# Substitutions in a minibinder against a bacterial DUF4886 domain-containing protein

The target, a bacterial DUF4886 domain-containing protein: MSSSPTNILFIGNSYTGRNDLPKLLTQLGASAPKPKQIVTHAIIANGMPLRAHWNKGEAVKAMDELPWDYVVLQEQSTLPLKNAARMHESVRLFDAEIKKRKARTVLYLTWARQDAPERQEQLTQAYTSIAEALGAIVAPVGISWQMALQEKPQLSLHEDDKSHPTILGSYLAACVFYAALFHESPVGLWSAVPDLKEEDARLVQRIAWQAVKSIVEVKGE

The starting minibinder, 63 residues long: ERRVRAYGLPYEEDGRYYVLVNVYFGGEMVAEIRVEVPGPPDADSLRAVVLRVFRAVLRELER

Backbone model:
Amino acid sequence: MSSSPTNILFIGNSYTGRNDLPKLLTQLGASAPKPKQIVTHAIIANGMPLRAHWNKGEAVKAMDELPWDYVVLQEQSTLPLKNAARMHESVRLFDAEIKKRKARTVLYLTWARQDAPERQEQLTQAYTSIAEALGAIVAPVGISWQMALQEKPQLSLHEDDKSHPTILGSYLAACVFYAALFHESPVGLWSAVPDLKEEDARLVQRIAWQAVKSIVEVKGE
Amino acid sequence: ERRVRAYGLPYEEDGRYYVLVNVYFGGEMVAEIRVEVPGPPDADSLRAVVLRVFRAVLRELER
């Protein structure tokens, strides 16, 4: 029939769980010209930093439930700004367990608050520096949001609390994960998302591709 | 051998278009370079700009 599924475990909080981001990714994959069969599971707790997930143990236990291809790590929204070193320690702990199981670590590079867009570079640096140290994959969601708002400032990516994602924000994130993990453009994929203007969905597809293409990796000799 | 990565952010300022390129070596940012471009880049042209800067920085590091 089809190839085996791509198995993706998400570990995070409401930035992952809101609007059911994993399901949006699954629907995008199914809509591809060569359909991607994506199986997801999410370990979500509101406001929880990665260290708390580590201490509870449920996330590491979940790593044994399927032969995961990718494990997505999403840190609490402000910790990368307040204490990047503590975030990095938690990422290293998870990455070691992920590698033992022959899965690949994916860092969910998140976005700055709507009222503090200048913080994006610091947030980006926190995620990219640890990704570089570990050879992890970066899903550049925060970069894509920055690009989207620069092109069309009136886009509603943040909810009224200036933090959590709208359905459009979560859809953009899903497009970024699709592009980053499958190395294929999400332009032209499923865009008839309930409660979204088709025009906005197509815009963020293009921007997601652009953000992923801006990451360049070359092996040094 | 260590991995080297570069990240590009396109932006507009005062009617001109730029790409800000951050280059990392061994987890440390070793360069931050702003490049003016003729107009808003598409995915391929953005990548080309980032690659050009990235390779220039690599040559400098090898000296």

The site centered on the target's C-terminal strand. The binder's first strand ran alongside it, with R2, V4, A6 and G8 making backbone hydrogen bonds to target G220, V218, V216 and S214. The binder's helix covered target Q210, K213, V216 and V218, while side chains from its sheet reached the target helix spanning E121 to E132. Throughout, residues numbered above 100 are the target's and the rest are the binder's.

All structures and binding effects here were predicted from computer models, not measured.

## M29L

The model suggested that M29L left affinity about where it was. Methionine on the third strand had rested against Q125, and leucine only grazed it, so that contact probably contributed little. The starting design was kept.

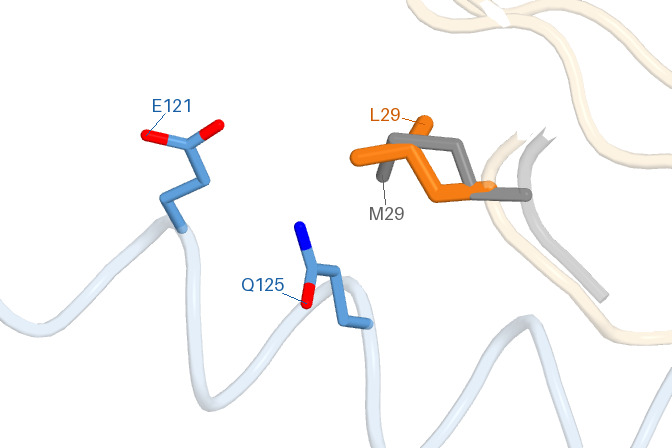
M29L beside target E121 and Q125, with the old side chain gray, the new one orange and target residues blue. These views use one predicted model apiece and draw its polar contacts as dashes; the text goes by what most predictions agree on, which may be fewer bonds.

## R5L

R5L was predicted to make the binder more potent at binding the target. On the first strand, arginine had formed salt bridges with E132 and E217 and a hydrogen bond to the A136 backbone. Leucine gave these up and packed against T128 and E132, while nearby Y7 gained contact with T124 and I143.

Charged groups pay to shed water at an interface, and salt bridges do not always repay that cost, which may be why a compact nonpolar side chain did better. This became the best design so far.

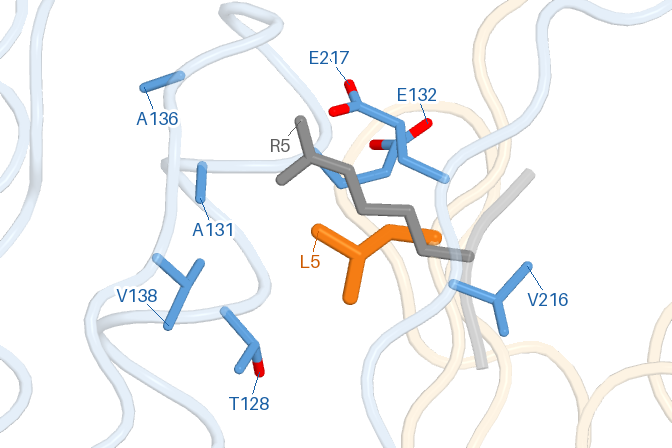
R5L among target T128, A131, E132, A136 and E217.

## E62D

The E62D variant showed essentially unchanged predicted binding. Glutamate near the end of the binder's helix had only brushed E221, and the shorter aspartate made no lasting contact, so there was apparently little to lose. E62 stayed.

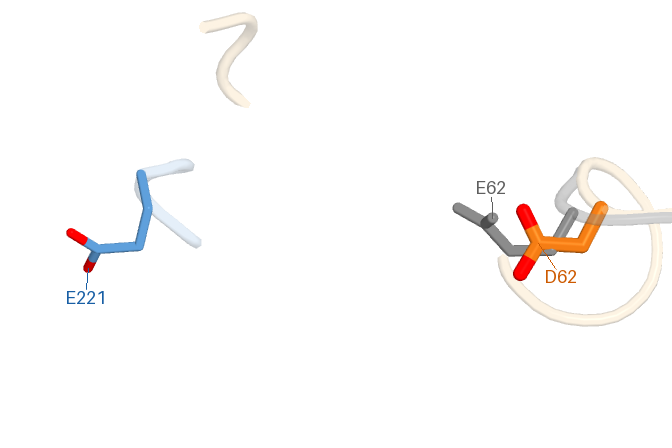
E62D near target E221.

## E12Q+D44E

According to the model, E12Q+D44E left affinity much as before. Position 12, on the first strand, had no stable target contact with either residue. At helix position 44, glutamate preserved aspartate's salt bridge to K213, as one might expect of a swap between acids. Neither substitution was kept.

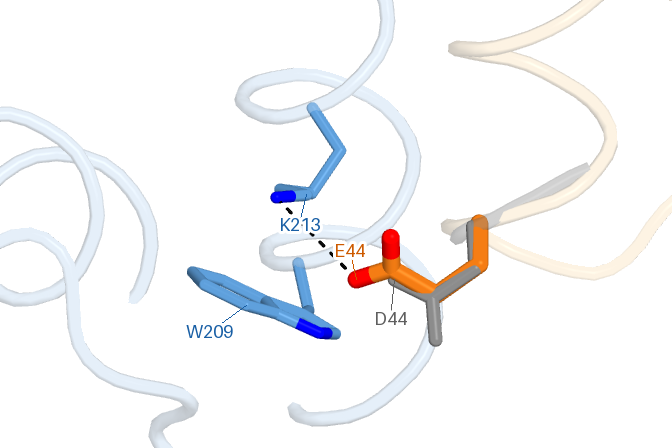
D44E with target W209 and K213.

## L9N

L9N was expected to bind less strongly than the best design so far. Leucine on the first strand had packed against Q146, whereas asparagine hydrogen-bonded to it. A surface hydrogen bond competes with water, and this one may have been worth less than the packing it replaced. L9 stayed.

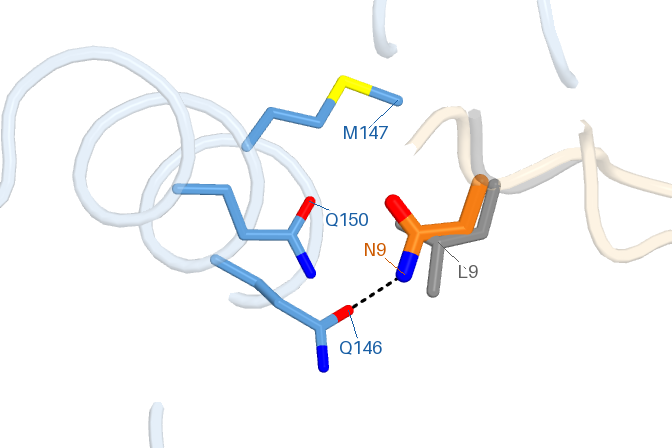
L9N with target Q146, M147 and Q150.

## A43Q

The A43Q variant showed reduced binding in the model and was dropped. Both residues at this helix position lay against W209, Q210 and K213, so the contacts alone did not explain the loss. Possibly a larger, polar side chain fitted poorly where the two helices met.

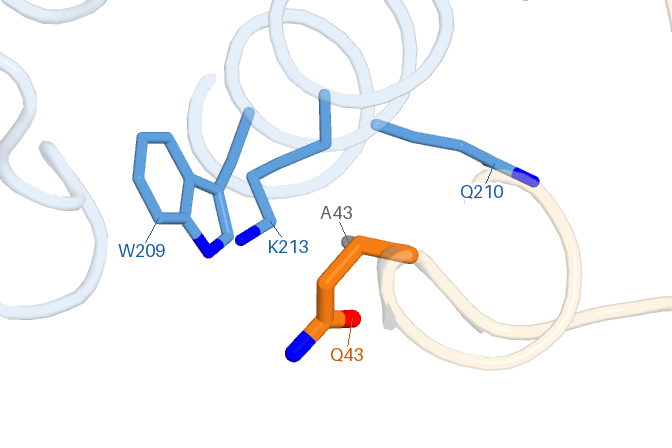
A43Q against target W209, Q210 and K213.

## E1M+G8A

The model suggested that E1M+G8A left affinity far lower, and it could not place the binder reliably. The N-terminal E1 had formed a salt bridge with K219, and first-strand G8 had hydrogen-bonded through its backbone to S214. Losing the charge or crowding the strand pairing with a methyl group could each have hurt, but this variant did not separate them. Both were discarded.

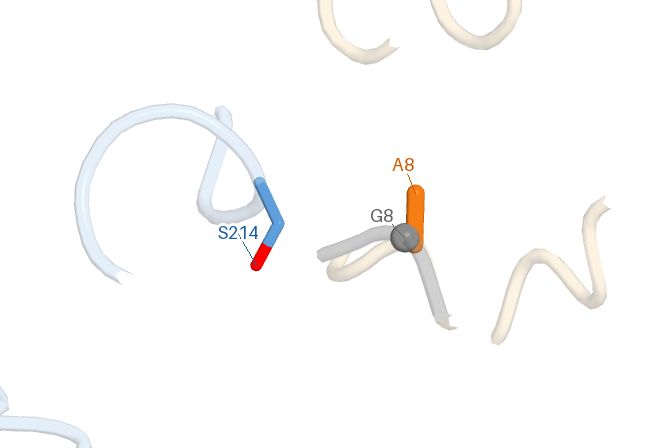
G8A beside target S214.

## R3Y

R3Y was predicted to leave the binder about equally potent. Arginine on the first strand had touched G135 and paired with E217. With tyrosine, the binder shifted: Y3 took over the V218 backbone bond from V4, E1 took the G220 bond from R2, and R2 now formed the E217 salt bridge. Neighbors inheriting these roles may explain the even result. R3 stayed.

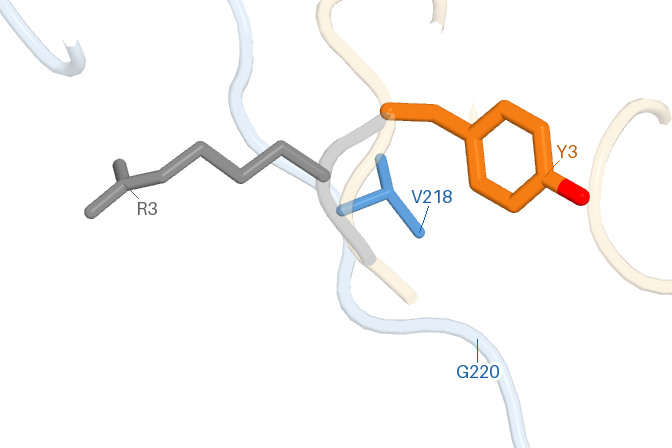
R3Y near target V218 and G220, with the old binder superimposed on the new pose.

## D42H

The D42H variant showed sharply reduced predicted binding, with no dependable bound arrangement, and was rejected. D42 had hardly reached Q210, so direct contacts did not account for this. It sat in the loop just before the binder's helix, where aspartate often caps the first turn, and histidine may have removed that support.

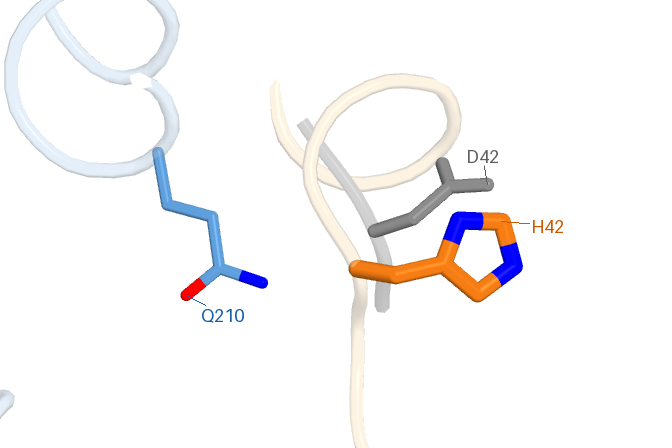
D42H near target Q210.

## G8F

In the model, G8F left affinity far lower, and the binder's placement became uncertain. Glycine had brought the first strand close enough for backbone bonding to S214, probably leaving no room for a ring. Crowding would also fit the E1M+G8A result. G8 stayed.

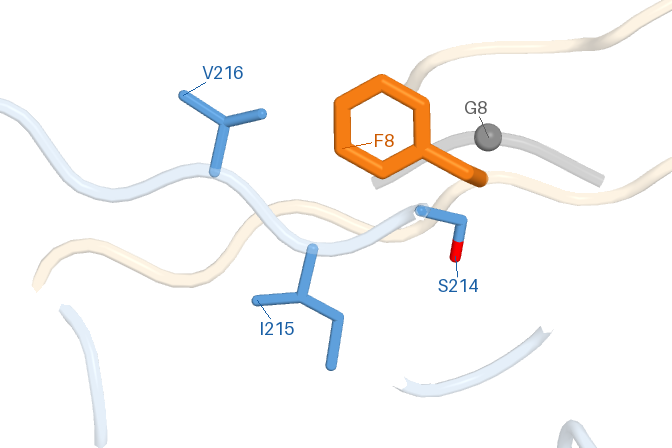
G8F superimposed on the earlier design's pose, beside target S214, I215 and V216.

## Y24F+F25S

Y24F+F25S was predicted to render the binder more potent than the best design so far. On the second strand, F24 kept tyrosine's packing against Q125, T128, S129 and E132 but lost the hydrogen bond to T128. Position 25 only skimmed E132 before and after.

The hydroxyl thus seemed dispensable, although the contacts did not explain the gain and neither substitution could be credited alone. Both were carried forward with R5L.

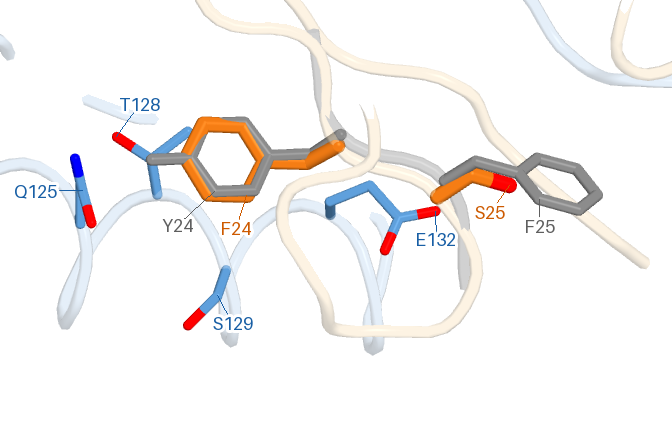
Y24F+F25S with target Q125, T128, S129 and E132.

## F24R

The F24R variant showed weaker computed binding. Arginine restored a hydrogen bond to T128 but retained packing only against Q125. The L5 contact with E132, the Y7 contact with T128 and the backbone pairing of G8 with S214 also disappeared. A flat ring apparently covered this helix face better than a flexible, charged chain, and F24 stayed.

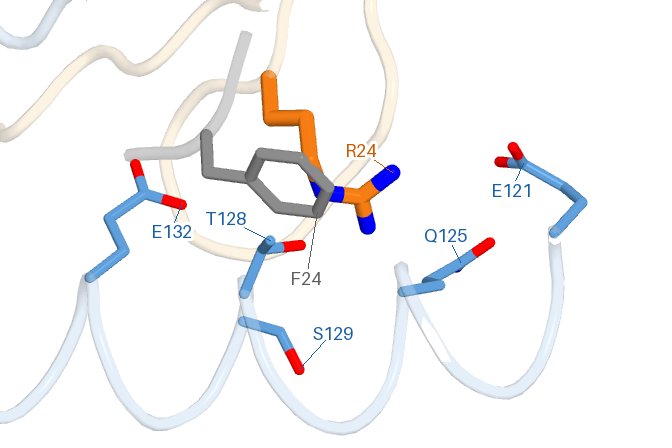
F24R facing target E121, Q125, T128, S129 and E132.

## R2D+R47I

The model put affinity far lower with R2D+R47I and found no trustworthy complex. R2, just before the first strand, had made a backbone bond to G220. From the helix, R47 had lain against K213 and V216 and hydrogen-bonded to the K213 and I215 backbones, which an isoleucine side chain cannot do. That was a plausible cause, but R2D could not be excluded. Neither was kept.

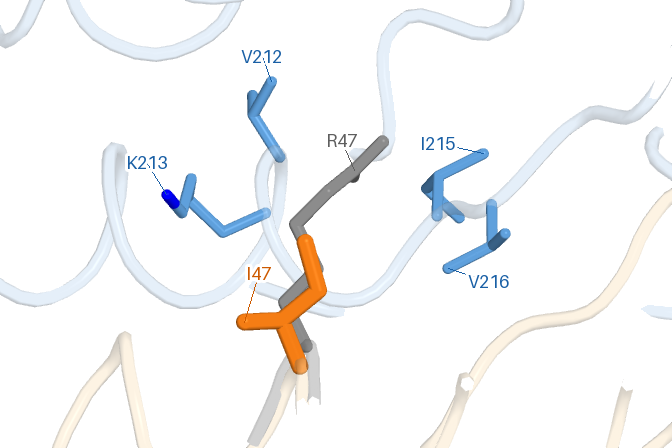
R47I with target V212, K213, I215 and V216.

## L46M

L46M was expected to make the binder less potent and was set aside. Both side chains at this helix position contacted Q210 and S214, so the contacts offered no clear reason.

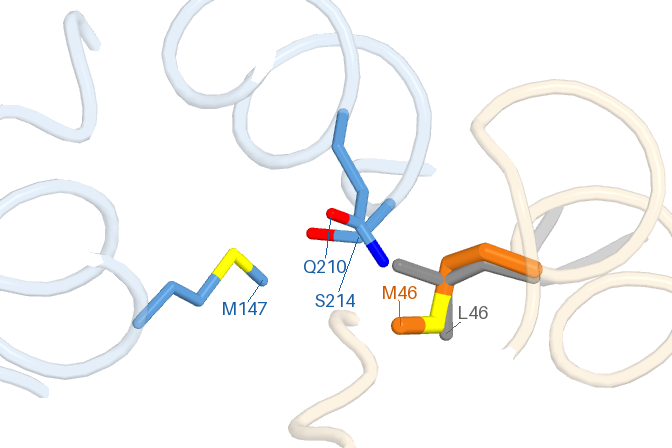
L46M among target M147, Q210 and S214.

## L46Q

The L46Q variant showed about the same predicted binding as the best design so far. Glutamine kept leucine's packing and added a hydrogen bond to Q210, while R3 lost its E217 salt bridge and A43 its W209 contact. Gains and losses may have cancelled, and L46 stayed.

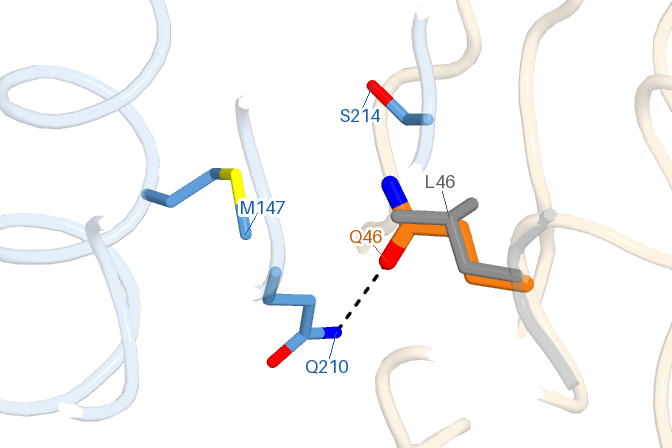
L46Q among target M147, Q210 and S214.

## F54A

The model suggested that F54A left affinity far higher than before. Phenylalanine on the helix had pressed against V216, E217 and V218, whereas alanine scarcely reached V218. Binder R55 now packed against V218, R3 hydrogen-bonded to the E132 backbone and Y7 to E121, although R3 lost contact with G135 and Y7 with I215.

The bulky ring may have kept the rest of the interface from settling, so a residue that touches the target is not necessarily helping. F54A was carried forward.

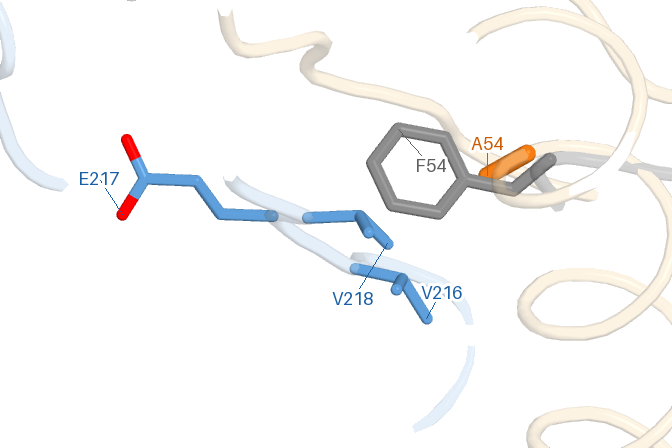
F54A beside target V216, E217 and V218.

## N22V

N22V was predicted to leave the binder roughly as potent. Asparagine on the second strand had hydrogen-bonded to E121, while valine merely brushed Q125. Y7 also lost its E121 bond, but G8 gained one to S214 and L9 packed against Q146, perhaps compensating. N22 stayed.

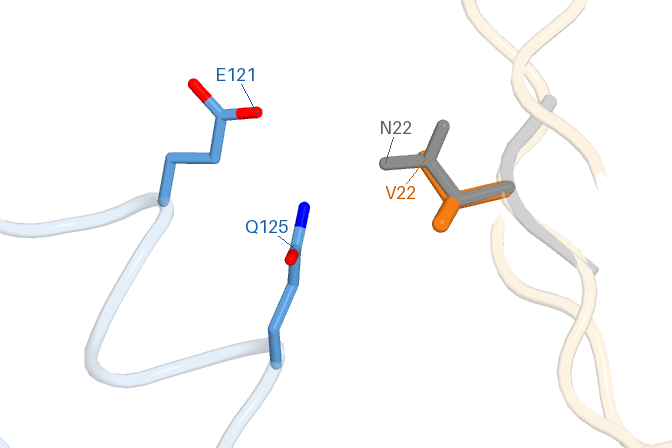
N22V near target E121 and Q125.

## L5H

The L5H variant showed reduced modelled binding. Leucine had packed against T128, A131, E132 and E217. Histidine hydrogen-bonded to both glutamates but lost T128 and A131, and the backbone pairing of G8 with S214 went too. As with arginine, polar bonds here seemed worth less than nonpolar packing, so L5 stayed.

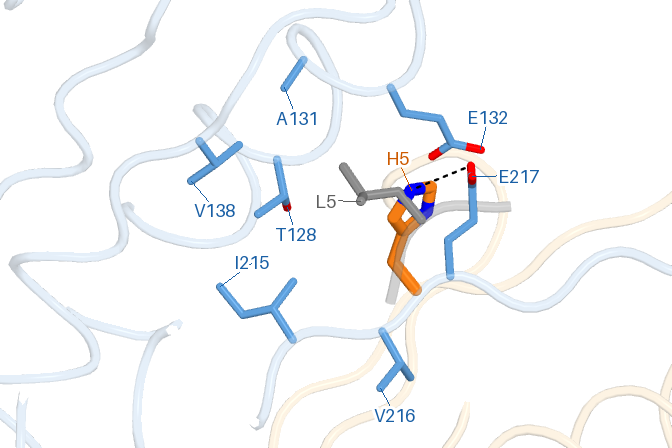
L5H among target T128, A131, E132 and E217.

## The final design and what this target wants

The best design overall carried R5L+Y24F+F25S+F54A. It was predicted to bind far better than the start, with a confidently modelled interface.

Its sequence: ERRVLAYGLPYEEDGRYYVLVNVFSGGEMVAEIRVEVPGPPDADSLRAVVLRVARAVLRELER

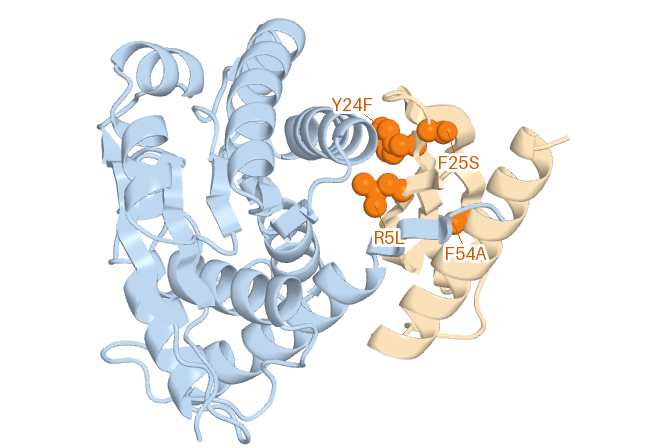
The whole final complex, with the target pale blue, the binder pale orange and the side chains of R5L+Y24F+F25S+F54A as orange spheres.

The predictions favored a binder strand paired with target S214 to G220, with glycine at position 8. Toward the target helix around T128 and E132, they favored leucine at 5 and an aromatic ring at 24, tested at its best as F24 alongside S25. Leucine also suited position 9. On the binder's helix, they preferred alanine at 43 and 54, and accepted either acid at 44 and leucine or glutamine at 46.

They argued against bulk at 8, 43 or 54, methionine at 46, histidine in place of D42, and replacing R2 and R47 together. At 5, 9 and 24, trading nonpolar packing for side-chain hydrogen bonds lowered predicted affinity, even though the target residues opposite were mostly polar.